# Side-chain changes in a minibinder for the Tir chaperone

The target is the Tir chaperone from Enterobacterales.

Target sequence: MSSRSELLLEKFAEKIGIGSISFNENRLCSFAIDEIYYISLSDANDEYMMIYGVCGKFPTDNSNFALEILNANLWFAENGGPYLCYEAGAQSLLLALRFPLDDATPEKLENEIEVVVKSMENLYLVLHNQGITLENEHMKIEEISSSDNKHYYAGR

Starting binder sequence: KRKLIDVVILDLSSLSGEEVEEKIEEDAKKLLSSRGGEYLSDEEEEEEIERLKNVFRVFQRLFQRRLQ

Predicted starting complex, target first:
Amino acid sequence: MSSRSELLLEKFAEKIGIGSISFNENRLCSFAIDEIYYISLSDANDEYMMIYGVCGKFPTDNSNFALEILNANLWFAENGGPYLCYEAGAQSLLLALRFPLDDATPEKLENEIEVVVKSMENLYLVLHNQGITLENEHMKIEEISSSDNKHYYAGR
Amino acid sequence: KRKLIDVVILDLSSLSGEEVEEKIEEDAKKLLSSRGGEYLSDEEEEEEIERLKNVFRVFQRLFQRRLQ
């Protein structure tokens, strides 16, 4: 396993002020952002890490949903990722992005995580506007859209 | 310069079978109970727990992929 990824993660945690984080015994480092965006970093090898964002359970009762996801993935492809993926064991939709370790910095890692988070936000809004609600994400989409009891831009 | 706000580290177990599902529920309840400032109805709480359990299932499945 790559010491480059471990060192990078240490510096990233220091940069954003979240204390000590590390890859667990499964080589995953997982965290939640704004109670909405659930991210996992995977130490895949000494060339790259994977950044995953969990989007929600795939709605099995919507016969056109897979085509809508493939259609949305065309937009992600045109923008160079991240990519929409299906994890069959948990029947869930996720975004995946490869993060190269060559010339990596904590700043670049933070920026790419922000890309994944923004992509998740955009996906939620696009699907909601098309009348497609991910089964487990409905309440969070309304909170993002309405913003009635949260200040998304203020710290705690 | 606050790009990432409210970052909460998740401590997830590596278990299998029935132990995984039980632990996932424990982890989801622990995370939800650690949130401050929000009141949820019983129905909203159950929905959020199920959402969190699904998130944690995905993370466990990502680990399983690496073992194959």

All structures and outcomes here are computed, so every statement about binding is a prediction and not a measurement.

## The first loop and helix 2

The binder variant I9→E/R51→E ranks about level with the starting design. Loop residue I9 touches target I21, whereas E9 finds no lasting partner. In helix 2, R51 hydrogen-bonds to target Y38 and the backbone of target E35, and lies against target Y38, N136 and E137. E51 keeps only the N136 contact. The binder also moves and forms new backbone hydrogen bonds with target S30 and A32, which may offset these losses. The start remains the working design.

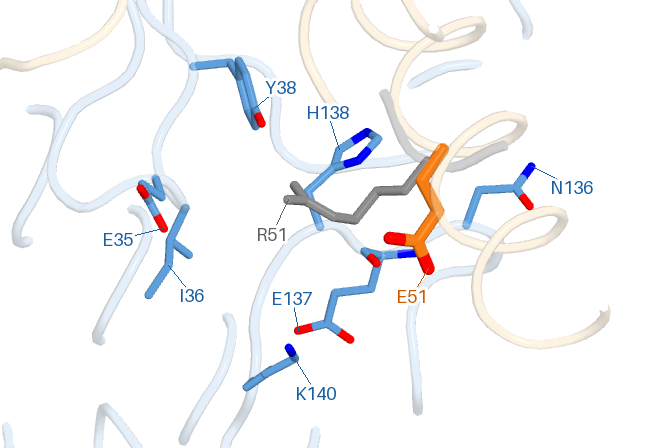
Binder R51→E near target E35, Y38, N136 and E137, with the old side chain gray, the new one orange and target residues blue. In every panel, a dashed line is a polar contact in that particular model; the text goes by what most predictions agree on, which may be fewer bonds.

With S14→Y/F59→Q, the ranking is again essentially unchanged. Loop residue S14 only grazes target E25 and N26, and Y14 makes no regular contact. F59, in helix 2, covers target S30, Y38, I39, S40 and V54. Glutamine trades that broad contact for hydrogen bonds to the two serines, so a neutral polar group may be tolerable here, although the binder also repositions. Neither change is kept.

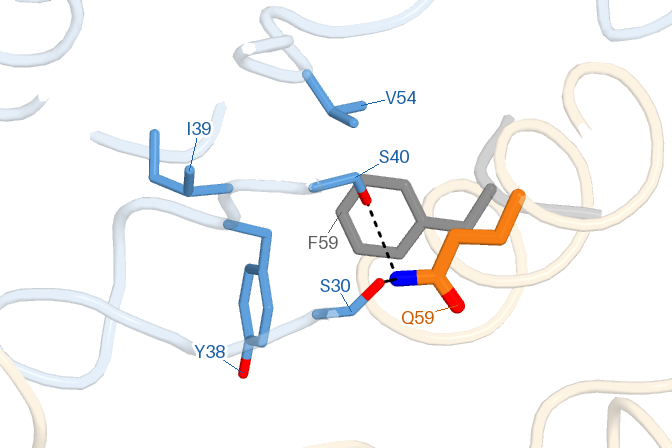
Binder F59→Q beside target S30, Y38, I39, S40 and V54.

## Helix 2 near target Y52

The calculation disfavors R57→V/L62→K. In the working design, binder R57 just brushes target A90, while L62 rests against target Y52. The variant cannot be placed reliably, so its contacts are unknown. A charged lysine may be a poor substitute for leucine against an aromatic ring, but the valine could also contribute.

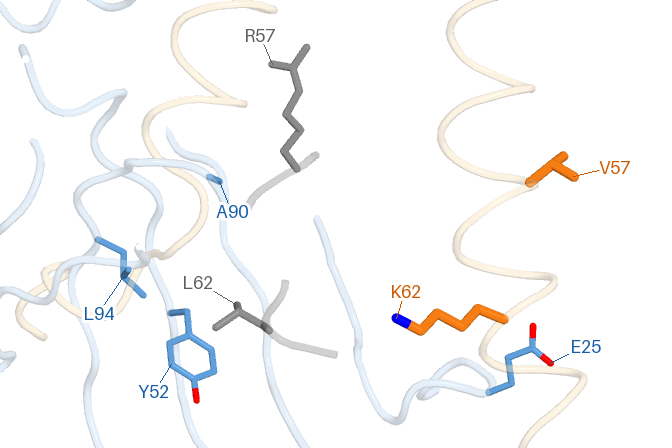
Binder R57→V/L62→K, overlaid on the earlier design's pose, near target Y52, A90 and L94.

E44→V/L62→F ranks lower than the working design, and its placement is also uncertain. Binder E44, in helix 2, has no regular target contact to lose at this stage. Phenylalanine keeps position 62 hydrophobic but is larger and flatter than leucine, so shape may matter beside target Y52. Valine might also weaken the helix.

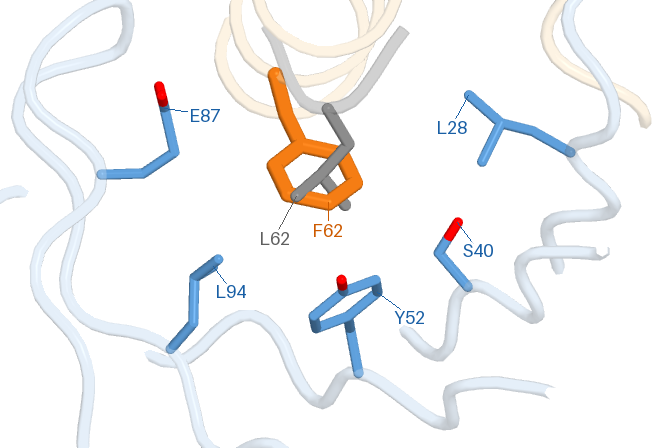
Binder L62→F among target L28, S40, Y52, E87 and L94.

R51→L/L62→G is expected to hurt, and it yields no dependable model of the complex. Leucine cannot make the side-chain hydrogen bonds of binder R51, while glycine removes the side chain that meets target Y52 and tends to loosen helices. Lysine, phenylalanine and glycine all accompany a lower rank, suggesting that leucine suits position 62, though none is tested alone. The working design stays as it is.

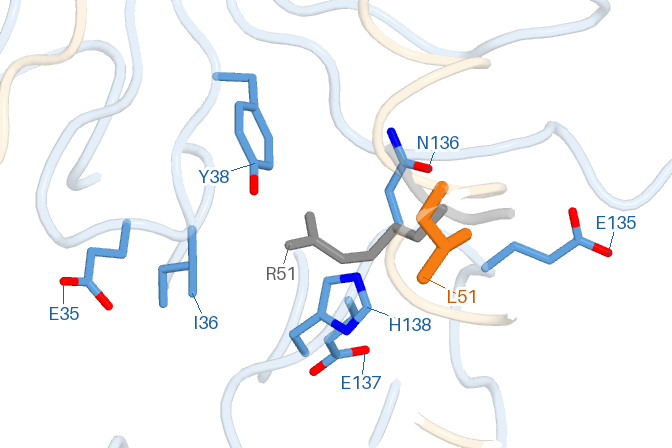
Binder R51→L near target E35, Y38, N136 and E137.

## Helix 2 near target Y38 and R27

R51→Y/R66→M ranks better and becomes the working design. Binder Y51 gives up arginine's hydrogen bonds and sets its ring against target Y38, N136 and H138. Farther along the helix, R66 hydrogen-bonds to target S42 and the backbones of target R27 and D43, but also holds its positive charge near that of R27. Neutral M66 simply lies against R27.

Aromatic contact and relief of repulsion are both plausible reasons, and this variant cannot separate them. The binder also resettles, with its R2 reaching target I33 and D34 and forming a salt bridge with target E114.

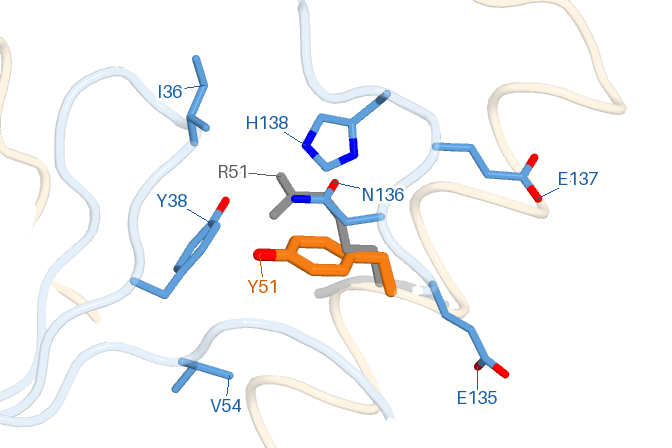
Binder R51→Y beside target Y38, N136 and H138.

N54→D/M66→R ranks worse than this new working design. Binder N54, in helix 2, touches target K57 and hydrogen-bonds to target S92. D54 instead forms a salt bridge with K57 and a hydrogen bond to target N136, while the restored R66 bonds again to target S42 and D43. Charged groups pay a price for leaving water, which these bonds may not repay. Both changes are dropped.

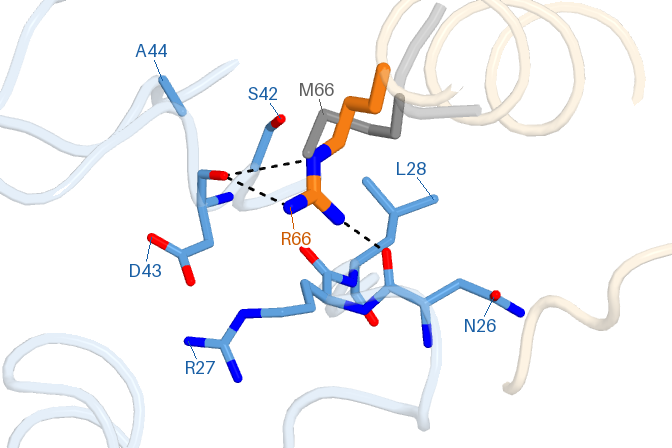
Binder M66→R near target R27, S42 and D43.

The variant D6→Y/Y51→E is disfavored. On the binder's strand, D6 touches target I21, and Y6 adds contact with target C29 and a hydrogen bond to the backbone of target S22. E51 still reaches target N136 and H138 but loses target Y38. Glutamate earlier accompanies a tie with arginine and here falls behind tyrosine, consistent with a ring being useful at position 51, although Y6 may share responsibility.

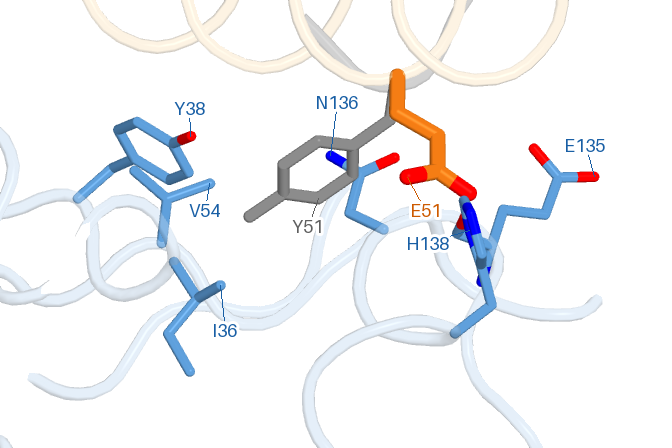
Binder Y51→E beside target Y38, N136 and H138.

## The N-terminal loop and helix 2

K3→T/L52→A ranks far lower. Binder T3 preserves the backbone pairing of K3 with target D34 and adds a hydrogen bond there, but loses the salt bridge to target E35. In helix 2, shortening L52 to alanine removes its contact with target Y38. Either the lost charge pair or the lost hydrophobic contact could account for the drop.

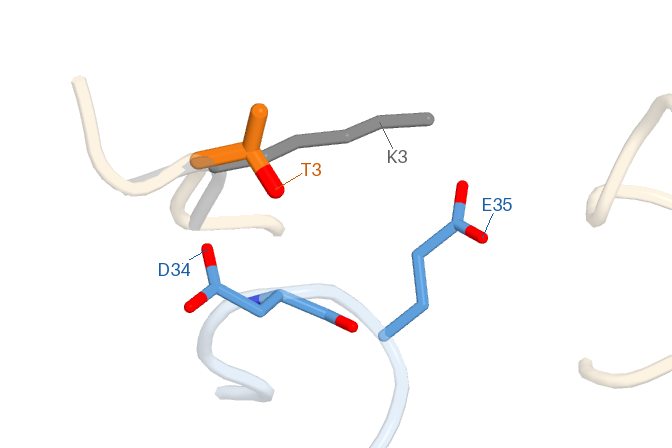
Binder K3→T next to target D34 and E35.

The calculation strongly disfavors R57→K/V58→Y and finds no reliable arrangement for it. Lysine retains the charge at binder position 57, which only skims target A90. The bigger alteration is at V58, a compact side chain resting on target V54. A tyrosine there may be too bulky to let the helix sit close.

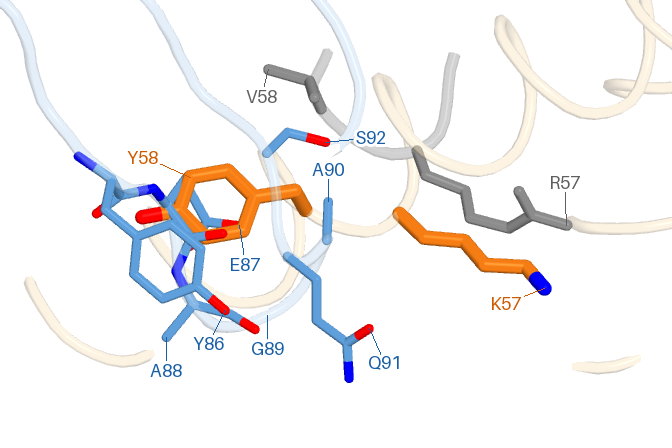
Binder R57→K/V58→Y, overlaid on the earlier design's pose, near target E87, G89, A90 and S92.

L52→E/F63→Y is expected to hurt a great deal, and again the docking is uncertain. Glutamate puts a charge where binder L52 meets target Y38, and tyrosine adds a hydroxyl to the F63 ring beside target N26. Both replacements of L52 accompany large drops, which suggests a need for a sizeable hydrophobic side chain, though each comes with another change.

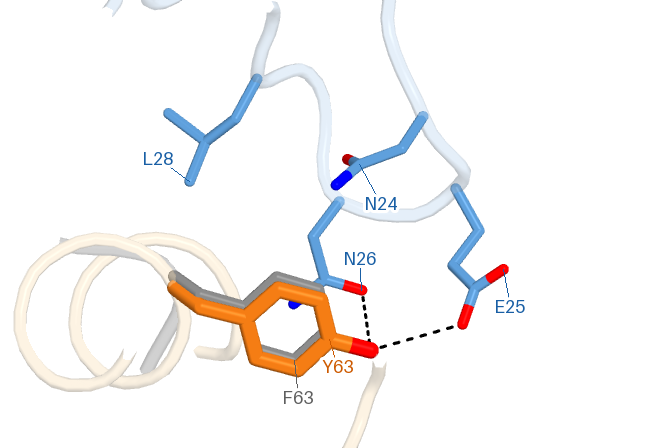
Binder F63→Y near target N24, E25, N26 and L28.

R2→H/R65→S ranks much worse, with no trustworthy structure to inspect. Binder R65, in helix 2, makes no lasting target contact. R2, in contrast, lies against target I33 and forms salt bridges with target D34, E114 and E121, despite the nearby positive charge of target K118. Histidine is shorter and mostly neutral, so losing those charge pairs is the likelier cause. The working design still differs from the start only by Y51 and M66.

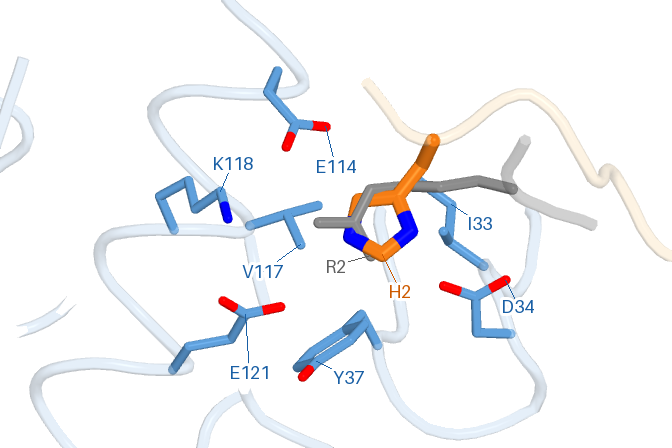
Binder R2→H, overlaid on the earlier design's pose, near target I33, D34, E114, K118 and E121.

## Helices 1 and 2 against the target's strands

S34→Q/R35→F ranks far higher and is carried forward. Neither serine nor glutamine at binder position 34, in helix 1, engages the target consistently. Its neighbor R35 touches target E35 and hydrogen-bonds to target Y38, whereas F35 lies across target A32, E35 and Y38. A ring covering this partly nonpolar surface is the more evident explanation, though glutamine may help by stabilizing the helix. Binder E44 and E47 also gain contact with target H138, and the backbone of binder G36 bonds to target E35.

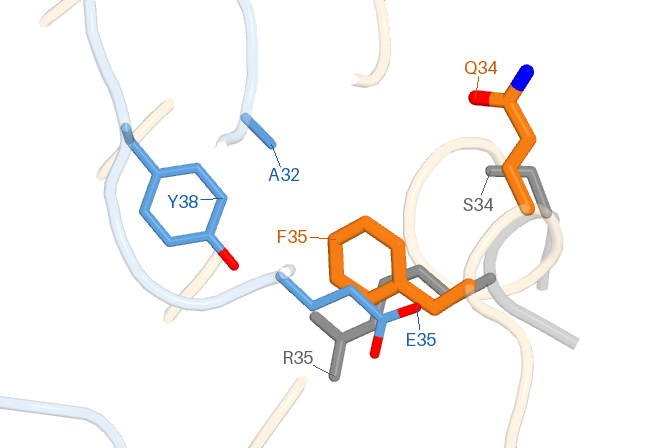
Binder S34→Q/R35→F beside target A32, E35 and Y38.

Against that working design, I9→V/F59→I ranks lower. Binder I9 now rests on target L28, and V9 exchanges this for a backbone hydrogen bond to target N24. I59 only skims target L28, S30 and S40, losing the broad coverage of F59. Isoleucine offers neither the ring's reach nor glutamine's hydrogen bonds, which may explain why hydrophobicity alone seems insufficient here.

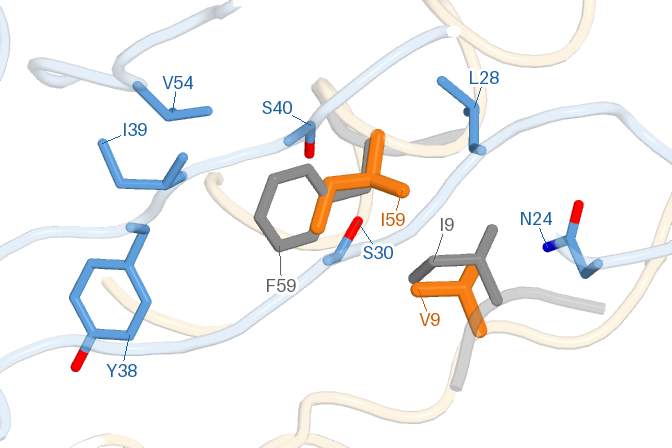
Binder I9→V/F59→I near target N24, L28, S30, Y38 and S40.

E44→A/F59→E is heavily disfavored. Alanine removes the contact between binder E44 and target H138. E59 hydrogen-bonds to target S30 and S40, just as Q59 does in the earlier tie, but carries a charge with no salt bridge to compensate. Burying that charge may be costly, although the different backgrounds and partner changes prevent a clean comparison. F59 stays.

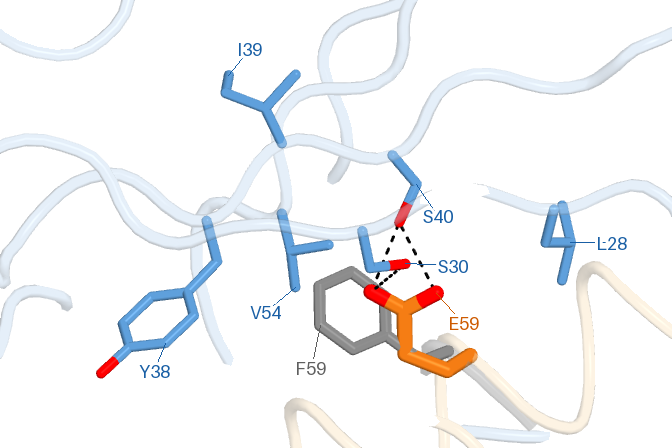
Binder F59→E beside target S30, Y38, S40 and V54.

## The binder's loops and strand

L12→F/G36→D is favored by the calculation and becomes the working design. Neither new loop residue keeps steady contact with the target, and D36 even loses the backbone hydrogen bond from G36 to target E35. Elsewhere, binder L40 and E48 come against target H138, and binder F63 reaches target R27, while some other contacts lapse. The effect may be indirect, as the contacts at the changed positions do not explain it.

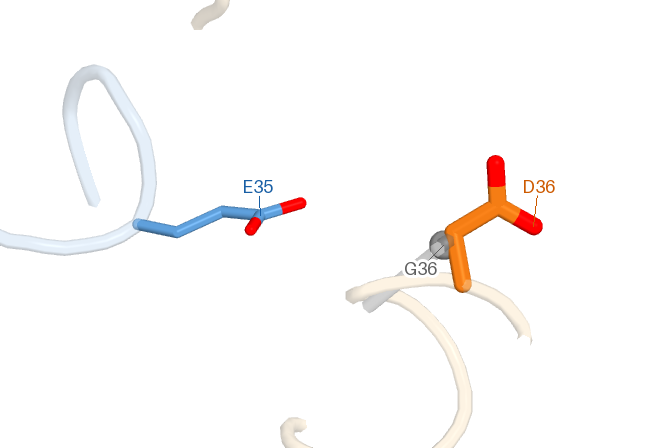
Binder G36→D near target E35.

D6→K/R65→L ranks worse and is not kept. Binder D6 now touches target I18, whereas K6 lies against target I21 and hydrogen-bonds to the backbone of target S20. L65 only grazes target E87, which R65 does not engage. Binder I9, F63 and M66 lose contacts with target L28, R27 and S42, respectively. These scattered losses may outweigh the gains, but neither change can be singled out.

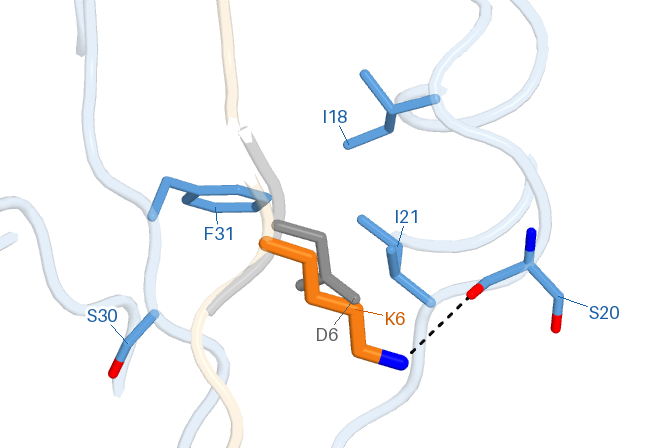
Binder D6→K near target I18, S20 and I21.

## What this target wants

The best design overall carries L12→F/S34→Q/R35→F/G36→D/R51→Y/R66→M. It ranks far better than the start, and its interface is predicted with confidence.

Final binder sequence: KRKLIDVVILDFSSLSGEEVEEKIEEDAKKLLSQFDGEYLSDEEEEEEIEYLKNVFRVFQRLFQRMLQ

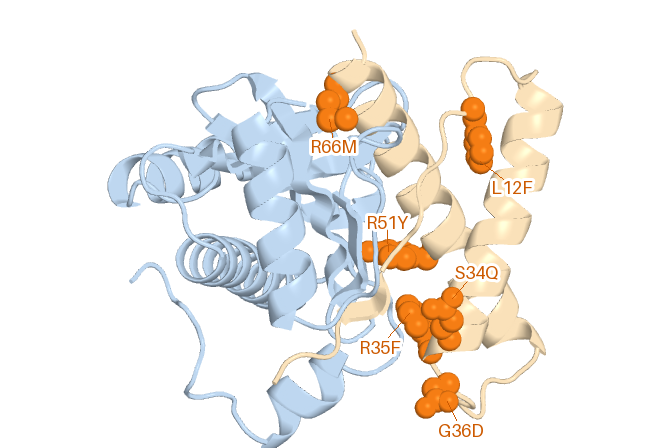
The final complex, with the target pale blue, the binder pale orange and the side chains that differ from the start as orange spheres.

The predictions favor a binder whose N-terminal segment pairs its backbone with target S30, A32 and D34. Long, positive side chains at binder positions 2 and 3 meet target D34, E35 and E114, while binder L4 sits against target I16, F31 and I33.

Around target Y38 and the neighboring strands, they favor aromatic rings at binder positions 35, 51 and 59, supported by aliphatic L52, V55 and V58. Farther along helix 2, leucine at 62 suits target Y52, and F63 and neutral M66 cover the loop around target L28. Polar contacts complete the interface, with binder E48 meeting target N136 and H138, N54 meeting target S92, and R61 meeting target E87.

The calculations argue against shortening or charging binder position 52, enlarging 58, placing isoleucine or glutamate at 59, and replacing R2 or L62. They also suggest that a new hydrogen bond or salt bridge is no guarantee of a higher rank. Since every variant combines two changes, these preferences at individual positions remain inferences.